Antibody Fv design against small ribosomal subunit protein bS6

Target, bS6 from candidate phyla bacteria (residues written without a prefix): MKYEIMAIYKNDLGEEGAANLSKKMQEIITSLGAKVVETNFWGRRKFAYEINHSTEGFYDVISIECESSIVAKLRVKLNLLSGLVRYLITAQK

Starting Fv (heavy chain H: and light chain L:, each numbered sequentially): VH: EVQLVESGGGLVQPGGSLRLSCAASGFTFDDYIMHWVRQAPGKGLEWVAYINTESGSTDYADSVKGRFTISADTSKNTAYLQMNSLRAEDTAVYYCSREDKQGIFGPGFDYWGQGTLVTVSS VL: DIQMTQSPSSLSASVGDRVTITCRASQAILKFLAWYQQKPGKAPKLLIYAIDKLESGVPSRFSGSGSGTDFTLTISSLQPEDFATYYCQSHFGGNTFGQGTKVEIK

All structures and outcomes here are computer predictions, not measurements, and real binding may differ.

Variant 1. The changes are H:Ser57 to Asp, H:Gly103 to Leu and L:Gly93 to Ala. The serine rests against Glu50, while the glycines graze Arg86 and the Lys46–Ala48 stretch, respectively. If tested, this variant should come out far behind the starting design, which remains the working design. No reliable pose emerges. Aspartate may repel Glu50, or either glycine site may be crowded.

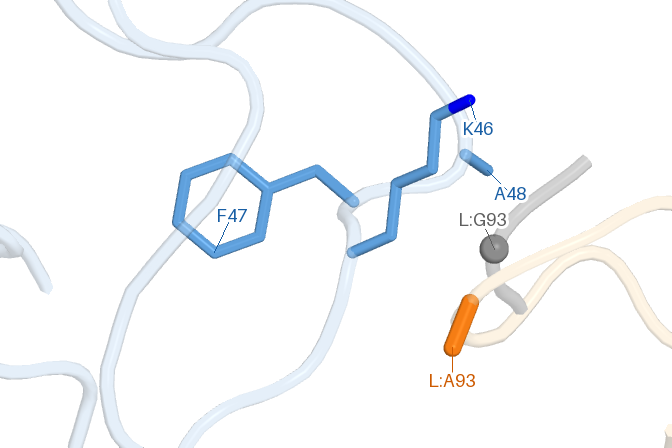
L:Gly93 to Ala beside Lys46, Phe47 and Ala48, with the old side chain gray, the new one orange and the target blue. The close-ups each come from a single predicted structure, whose polar contacts are dashed; the text follows the consensus of the predictions, so the two can differ.

Variant 2. H:Phe105, lying on Met6, Ile8 and Arg86–Leu88, changes to Met. L:Lys31, which salt-bridges Glu4 and touches Met6 and Thr90, changes to Arg. Predicted association strengthens, and this becomes the working design. The methionine contacts Met6 and Leu88, and the arginine only Thr90. The thinner contacts do not explain the gain, though flexible methionine may fit the hydrophobic strand surface more easily.

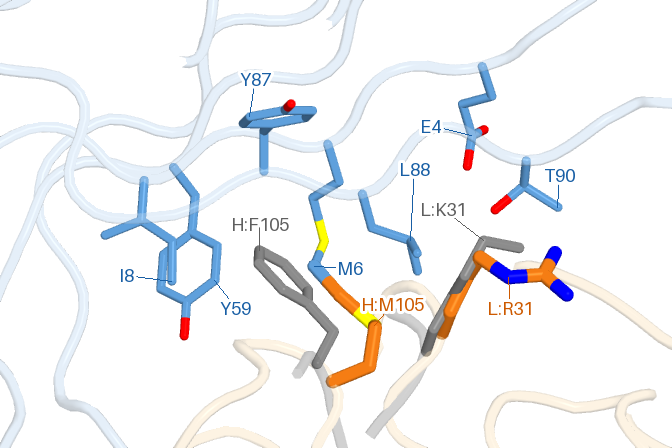
H:Phe105 to Met and L:Lys31 to Arg, with Glu4, Met6, Ile8, Leu88 and Thr90.

Variant 3. H:Gly103, whose backbone hydrogen-bonds to Arg86 in the working design, changes to Ala. The predicted consequence for complex formation is a loss. The bond survives, but H:Lys101 leaves Tyr49, suggesting that even a methyl group disturbs the CDR-H3 loop.

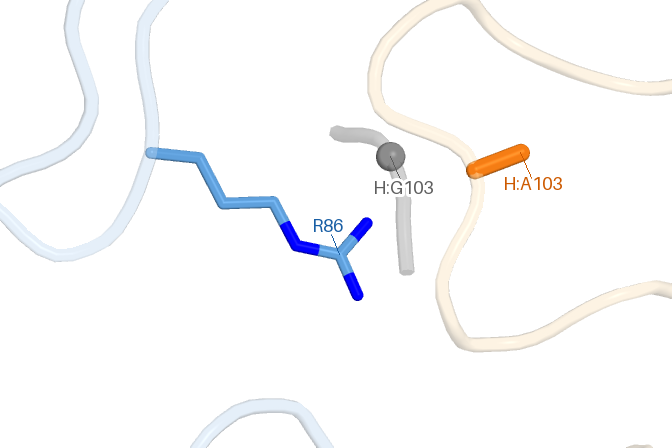
H:Gly103 to Ala next to Arg86.

Variant 4. H:Ser55 in CDR-H2, hydrogen-bonded to Glu50, changes to Arg. This variant should fall behind the working design. The arginine bonds to and lies against His53, while H:Ser57 takes up a bond to Glu50. A short hydroxyl side chain probably suits the nearby carboxylate better than a long one that reaches elsewhere.

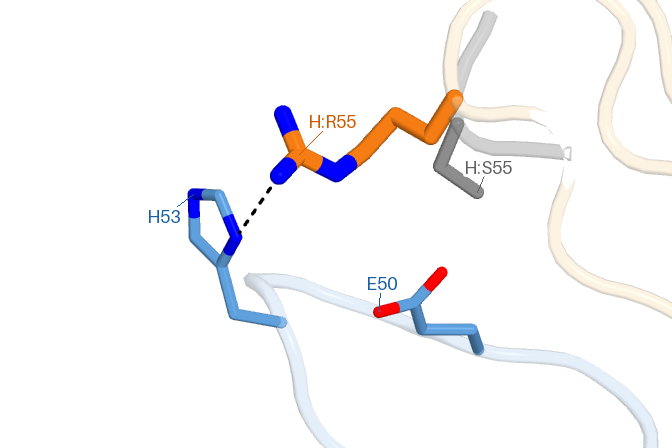
H:Ser55 to Arg, with Glu50 and His53.

Variant 5. H:Met105, resting on Met6 and Leu88, changes to Leu, and L:Gly93, skimming Lys46–Ala48, to Phe. Modelled association weakens sharply, and the complex has no dependable arrangement. Either leucine's branching or the added ring could fit poorly.

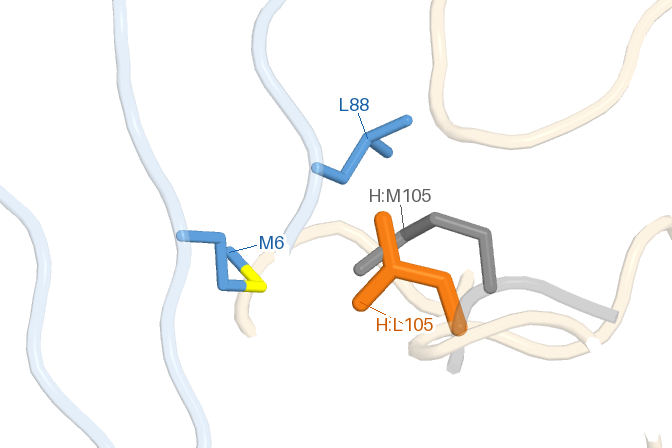
H:Met105 to Leu near Met6 and Leu88.

Variant 6. L:Phe32, against Met6 and Tyr59, changes to Leu, and L:His91, just brushing Ala48, to Gln. Complex formation is expected to gain, and both changes enter the working design. The leucine keeps Tyr59, and the glutamine stays peripheral. L:Arg31 now hydrogen-bonds to Thr90 and L:Lys53 reaches Leu88, so the pair may let the light chain settle better on the strands.

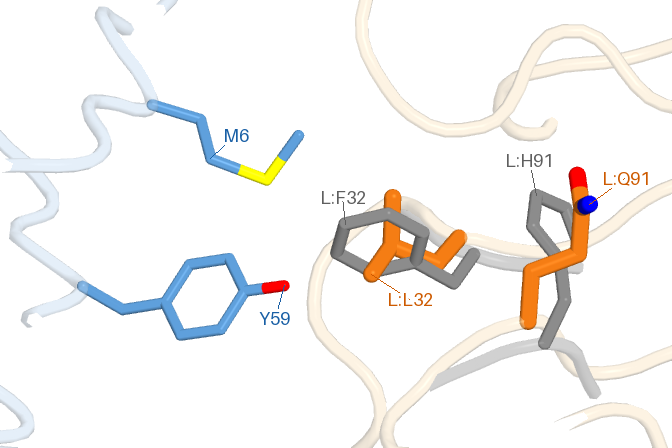
L:Phe32 to Leu and L:His91 to Gln, with Met6 and Tyr59.

Variant 7. The changes are H:Glu99 to Leu, L:Ala28 to Phe and L:Phe92 to Lys. The original residues touch, in order, Tyr49, Trp42, and the Trp42–Arg45–Tyr59 patch. The variant should trail the working design by a wide margin. No convincing pose is found. Replacing a well-packed ring with a positive charge beside Arg45 is a plausible cause, though not an isolated one.

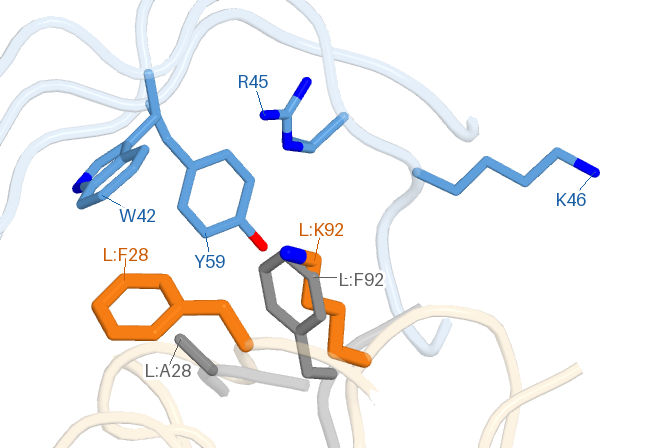
L:Phe92 to Lys and L:Ala28 to Phe, with Trp42, Arg45 and Tyr59.

Variant 8. H:Ser57, on Glu50, changes to Asn; L:Phe92, on Trp42, Arg45 and Tyr59, to Tyr; and L:Gly94, grazing Phe47 and Ala48, to Tyr. Predicted association is much weaker. The new residues hydrogen-bond to Glu50, Arg45 and Lys46, respectively, but position 92 loses Trp42, H:Lys101 loses Tyr49 and L:Lys53 loses Leu88. The added bonds apparently cannot repay the lost packing.

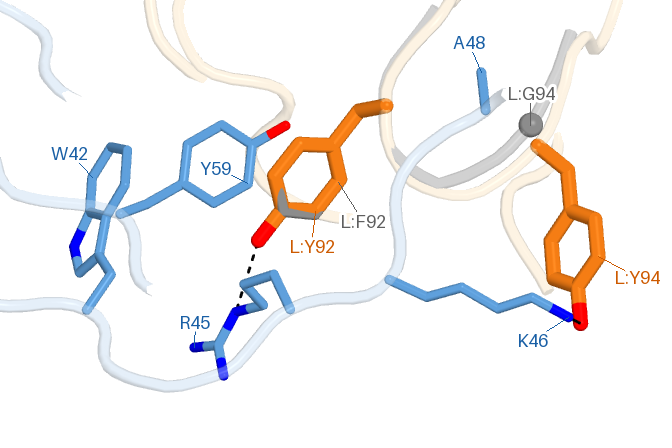
L:Phe92 to Tyr and L:Gly94 to Tyr, with Trp42, Arg45, Lys46 and Tyr59.

Variant 9. H:Lys101, which lies against Tyr49 and bonds to Arg86 through its backbone, changes to Leu. The modelled result is a loss for the complex. Leucine keeps both contacts, but H:Asn52 loses its hydrogen bond to Glu50, so the cost may arise indirectly.

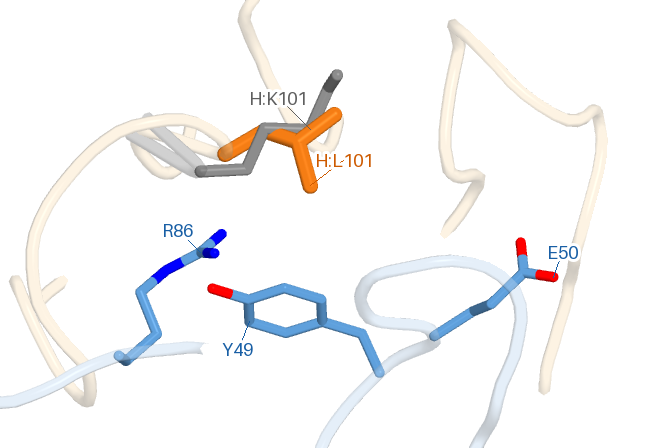
H:Lys101 to Leu, with Tyr49, Glu50 and Arg86.

Variant 10. The same H:Lys101, between Tyr49 and Arg86, changes to Thr. This variant should place below the working design. The backbone bond persists, but threonine misses Tyr49, and L:Leu32 leaves Tyr59. Since leucine also falls short, lysine's length or charge may help position the loop.

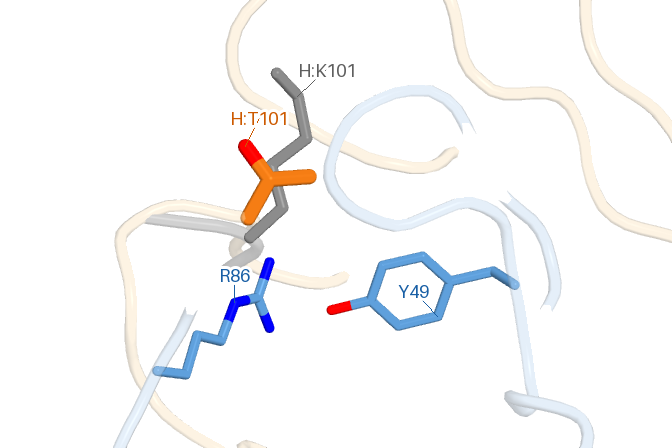
H:Lys101 to Thr, with Tyr49 and Arg86.

Variant 11. H:Glu99, touching Tyr49 from the base of CDR-H3, changes to Ile. Computed association grows stronger, making this the working design. Isoleucine keeps Tyr49, H:His35 joins it, and H:Tyr50 and H:Asn52 gain packing on Ala48 and Glu50. Although H:Lys101 leaves Tyr49 and H:Ile104 leaves Leu88, a nonpolar side chain probably seats the target's ring better than a carboxylate does.

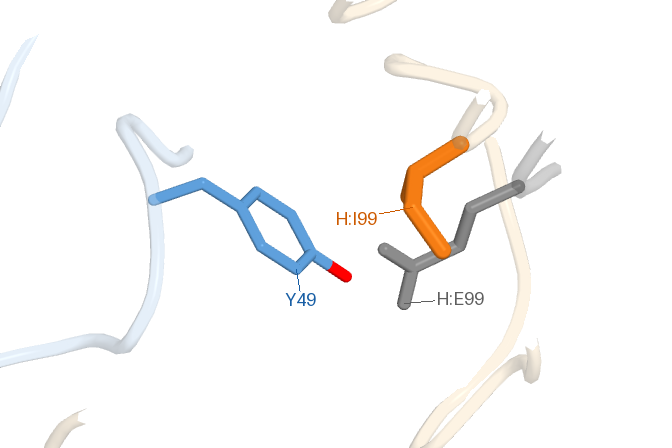
H:Glu99 to Ile beside Tyr49.

Variant 12. H:Thr53, with no lasting target contact, changes to Pro; H:Ser55, bonded to Glu50, to Thr; and L:Gly93, skimming Lys46–Ala48, to Glu. The prediction is a gain in complex formation, and all are carried forward. Threonine keeps the Glu50 bond and adds packing, while glutamate lies along Arg45 and forms a salt bridge with it. Proline stays off the target but may stiffen CDR-H2. Their separate contributions are unknown.

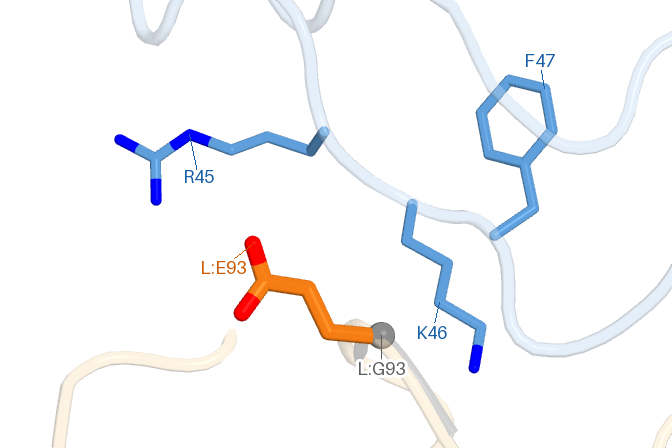
L:Gly93 to Glu, with Arg45, Lys46 and Phe47.

Variant 13. H:Asn52, hydrogen-bonded to Glu50, changes to Tyr, and H:Ile104, whose backbone bonds to Arg86, to Trp. The variant should finish far behind the working design. Tyrosine only leans on Glu50, and tryptophan hardly reaches Arg86 and Tyr87. H:Ser57 gains a Glu50 bond, but the bulky rings seem to displace more useful ones.

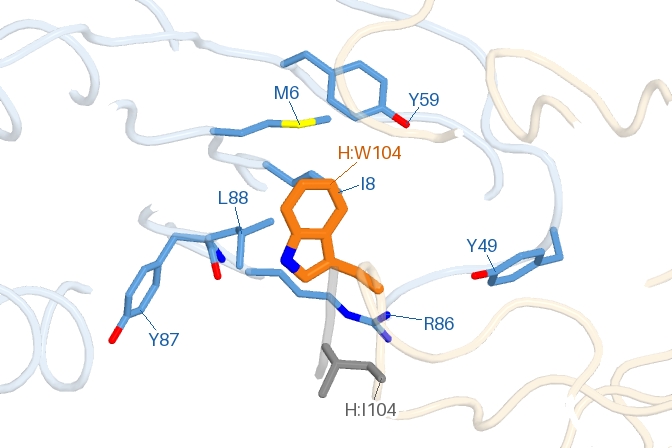
H:Ile104 to Trp, with Met6, Ile8, Arg86, Tyr87 and Leu88.

Variant 14. H:Tyr50, which covers Ala48–Glu50 and hydrogen-bonds to the Glu50 backbone, changes to Phe. L:Leu32, now on Met6 and Tyr59, changes to Val. Predicted association drops steeply. Phenylalanine keeps Ala48 and Tyr49 but lacks the hydroxyl to hold Glu50, and the shorter valine only brushes Met6. Either loss could outweigh a new backbone bond between L:Glu93 and Lys46.

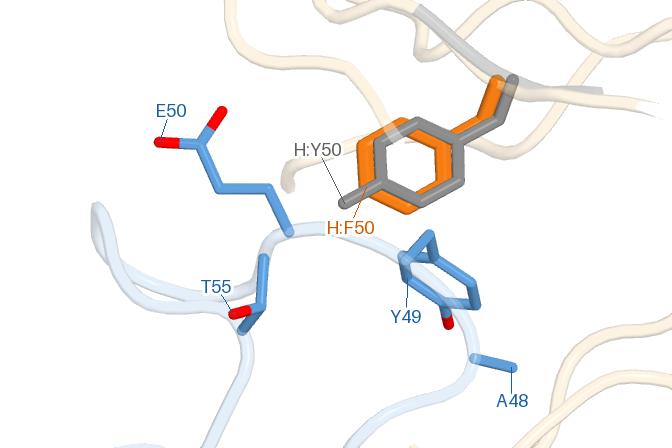
H:Tyr50 to Phe, with Ala48, Tyr49 and Glu50.

Variant 15. L:Gln91, grazing Ala48 and Tyr49, changes to Arg, and L:Glu93, paired with Arg45, to Phe. A large loss in complex formation is expected. Arginine stays peripheral, and phenylalanine touches Arg45 without a salt bridge. H:Asp100 and H:Gln102 gain hydrogen bonds, while H:Tyr50 loses Ala48 and H:Ile104 its Arg86 bond. Removing an acid and adding a base probably suits this positively charged stretch poorly.

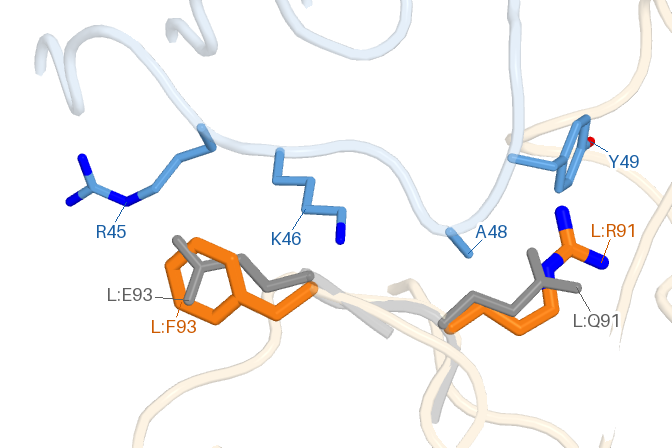
L:Glu93 to Phe and L:Gln91 to Arg, with Arg45, Lys46, Ala48 and Tyr49.

Variant 16. H:Ser57, on Glu50, changes to Trp, and L:Arg31, touching Met6 and bonded to Thr90, returns to Lys. This variant should come out behind the working design. Tryptophan extends to Thr55, and lysine regains the Glu4 salt bridge and reaches Leu88. The Thr90 bond and the H:His35 contact with Tyr49 disappear, and may matter more than the additions.

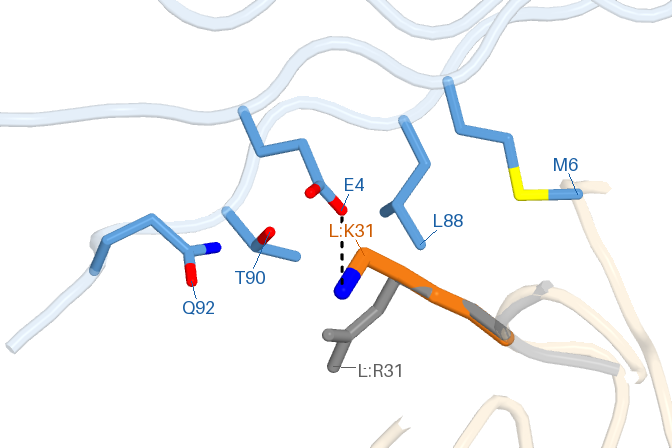
L:Arg31 to Lys, with Glu4, Met6, Leu88 and Thr90.

Variant 17. H:Tyr50, spanning Ala48–Glu50, changes to Phe, this time with H:Gly103, just touching Arg86, to Phe. Modelled association is far weaker. Position 50 again loses Glu50, and H:Phe103 makes a backbone bond to Arg86 while H:Ile104 loses its own. The repeat implicates the tyrosine hydroxyl, but alanine alone is already costly at 103.

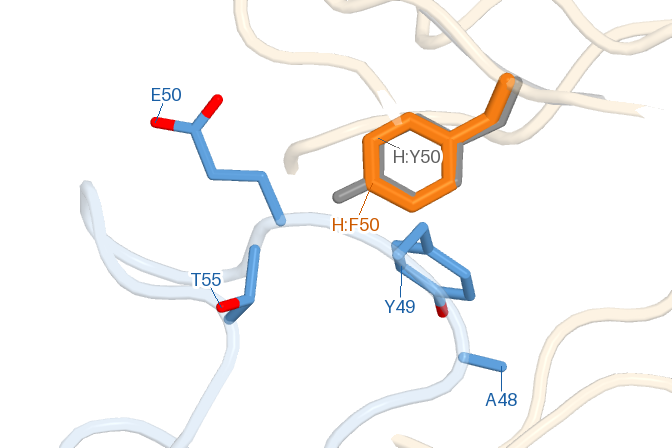
H:Tyr50 to Phe, with Ala48, Tyr49, Glu50 and Thr55.

Variant 18. H:Tyr50 changes to Asp and H:Thr55 to Leu; both originals hydrogen-bond to Glu50. L:Leu30, nestled among Met6, Trp42 and Tyr59, changes to Phe. The predicted effect on the complex is a heavy loss, with no trustworthy pose. The heavy-chain changes remove hydroxyls and put an acid near Glu50, and the ring may overfill leucine's site.

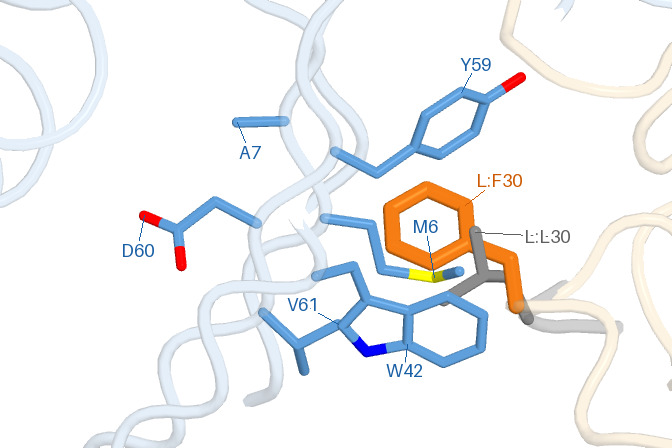
L:Leu30 to Phe, with Met6, Trp42, Tyr59 and Val61.

The best design overall is variant 12, which also carries the changes of variants 2, 6 and 11. It is predicted to bind far better than the start, with a confidently modelled interface.

Final Fv: VH: EVQLVESGGGLVQPGGSLRLSCAASGFTFDDYIMHWVRQAPGKGLEWVAYINPETGSTDYADSVKGRFTISADTSKNTAYLQMNSLRAEDTAVYYCSRIDKQGIMGPGFDYWGQGTLVTVSS VL: DIQMTQSPSSLSASVGDRVTITCRASQAILRLLAWYQQKPGKAPKLLIYAIDKLESGVPSRFSGSGSGTDFTLTISSLQPEDFATYYCQSQFEGNTFGQGTKVEIK

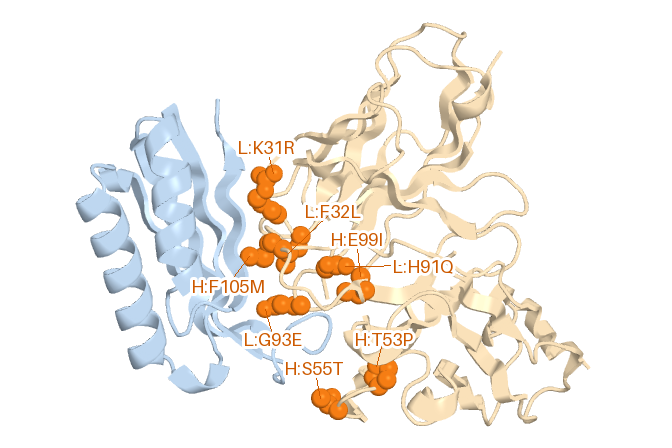
The final complex, target pale blue and binder pale orange, with side chains that differ from the start as orange spheres.

On the target's strands, the predictions favor hydrophobic cover of moderate size: H:Met105 over Met6–Ile8 and Arg86–Leu88, and L:Leu30 and L:Leu32 on Met6 and Tyr59. L:Phe92 adds a ring against Trp42, Arg45 and Tyr59, and L:Arg31 bonds to Thr90. Arg86 is held by the backbone of H:Lys101 and H:Ile104, with glycine preferred at H:103.

Along the target's loop, they favor nonpolar packing on Tyr49 from H:Ile33 and H:Ile99, helped by H:His35. Glu50 takes neutral hydrogen-bond donors: H:Tyr50 to its backbone, plus the small H:Asn52 and H:Thr55. Arg45 and Lys46 take acids, L:Glu93 and H:Asp59.

The predictions argue against acids or bulky replacements near Glu50, removing the H:Tyr50 hydroxyl, enlarging H:Gly103, swapping H:Lys101 for a shorter neutral residue, and trading packing on Trp42 for polar contacts. Only the preferences at H:55, H:99, H:101 and H:103 have support from single changes; the rest are inferred from combinations and modelled contacts.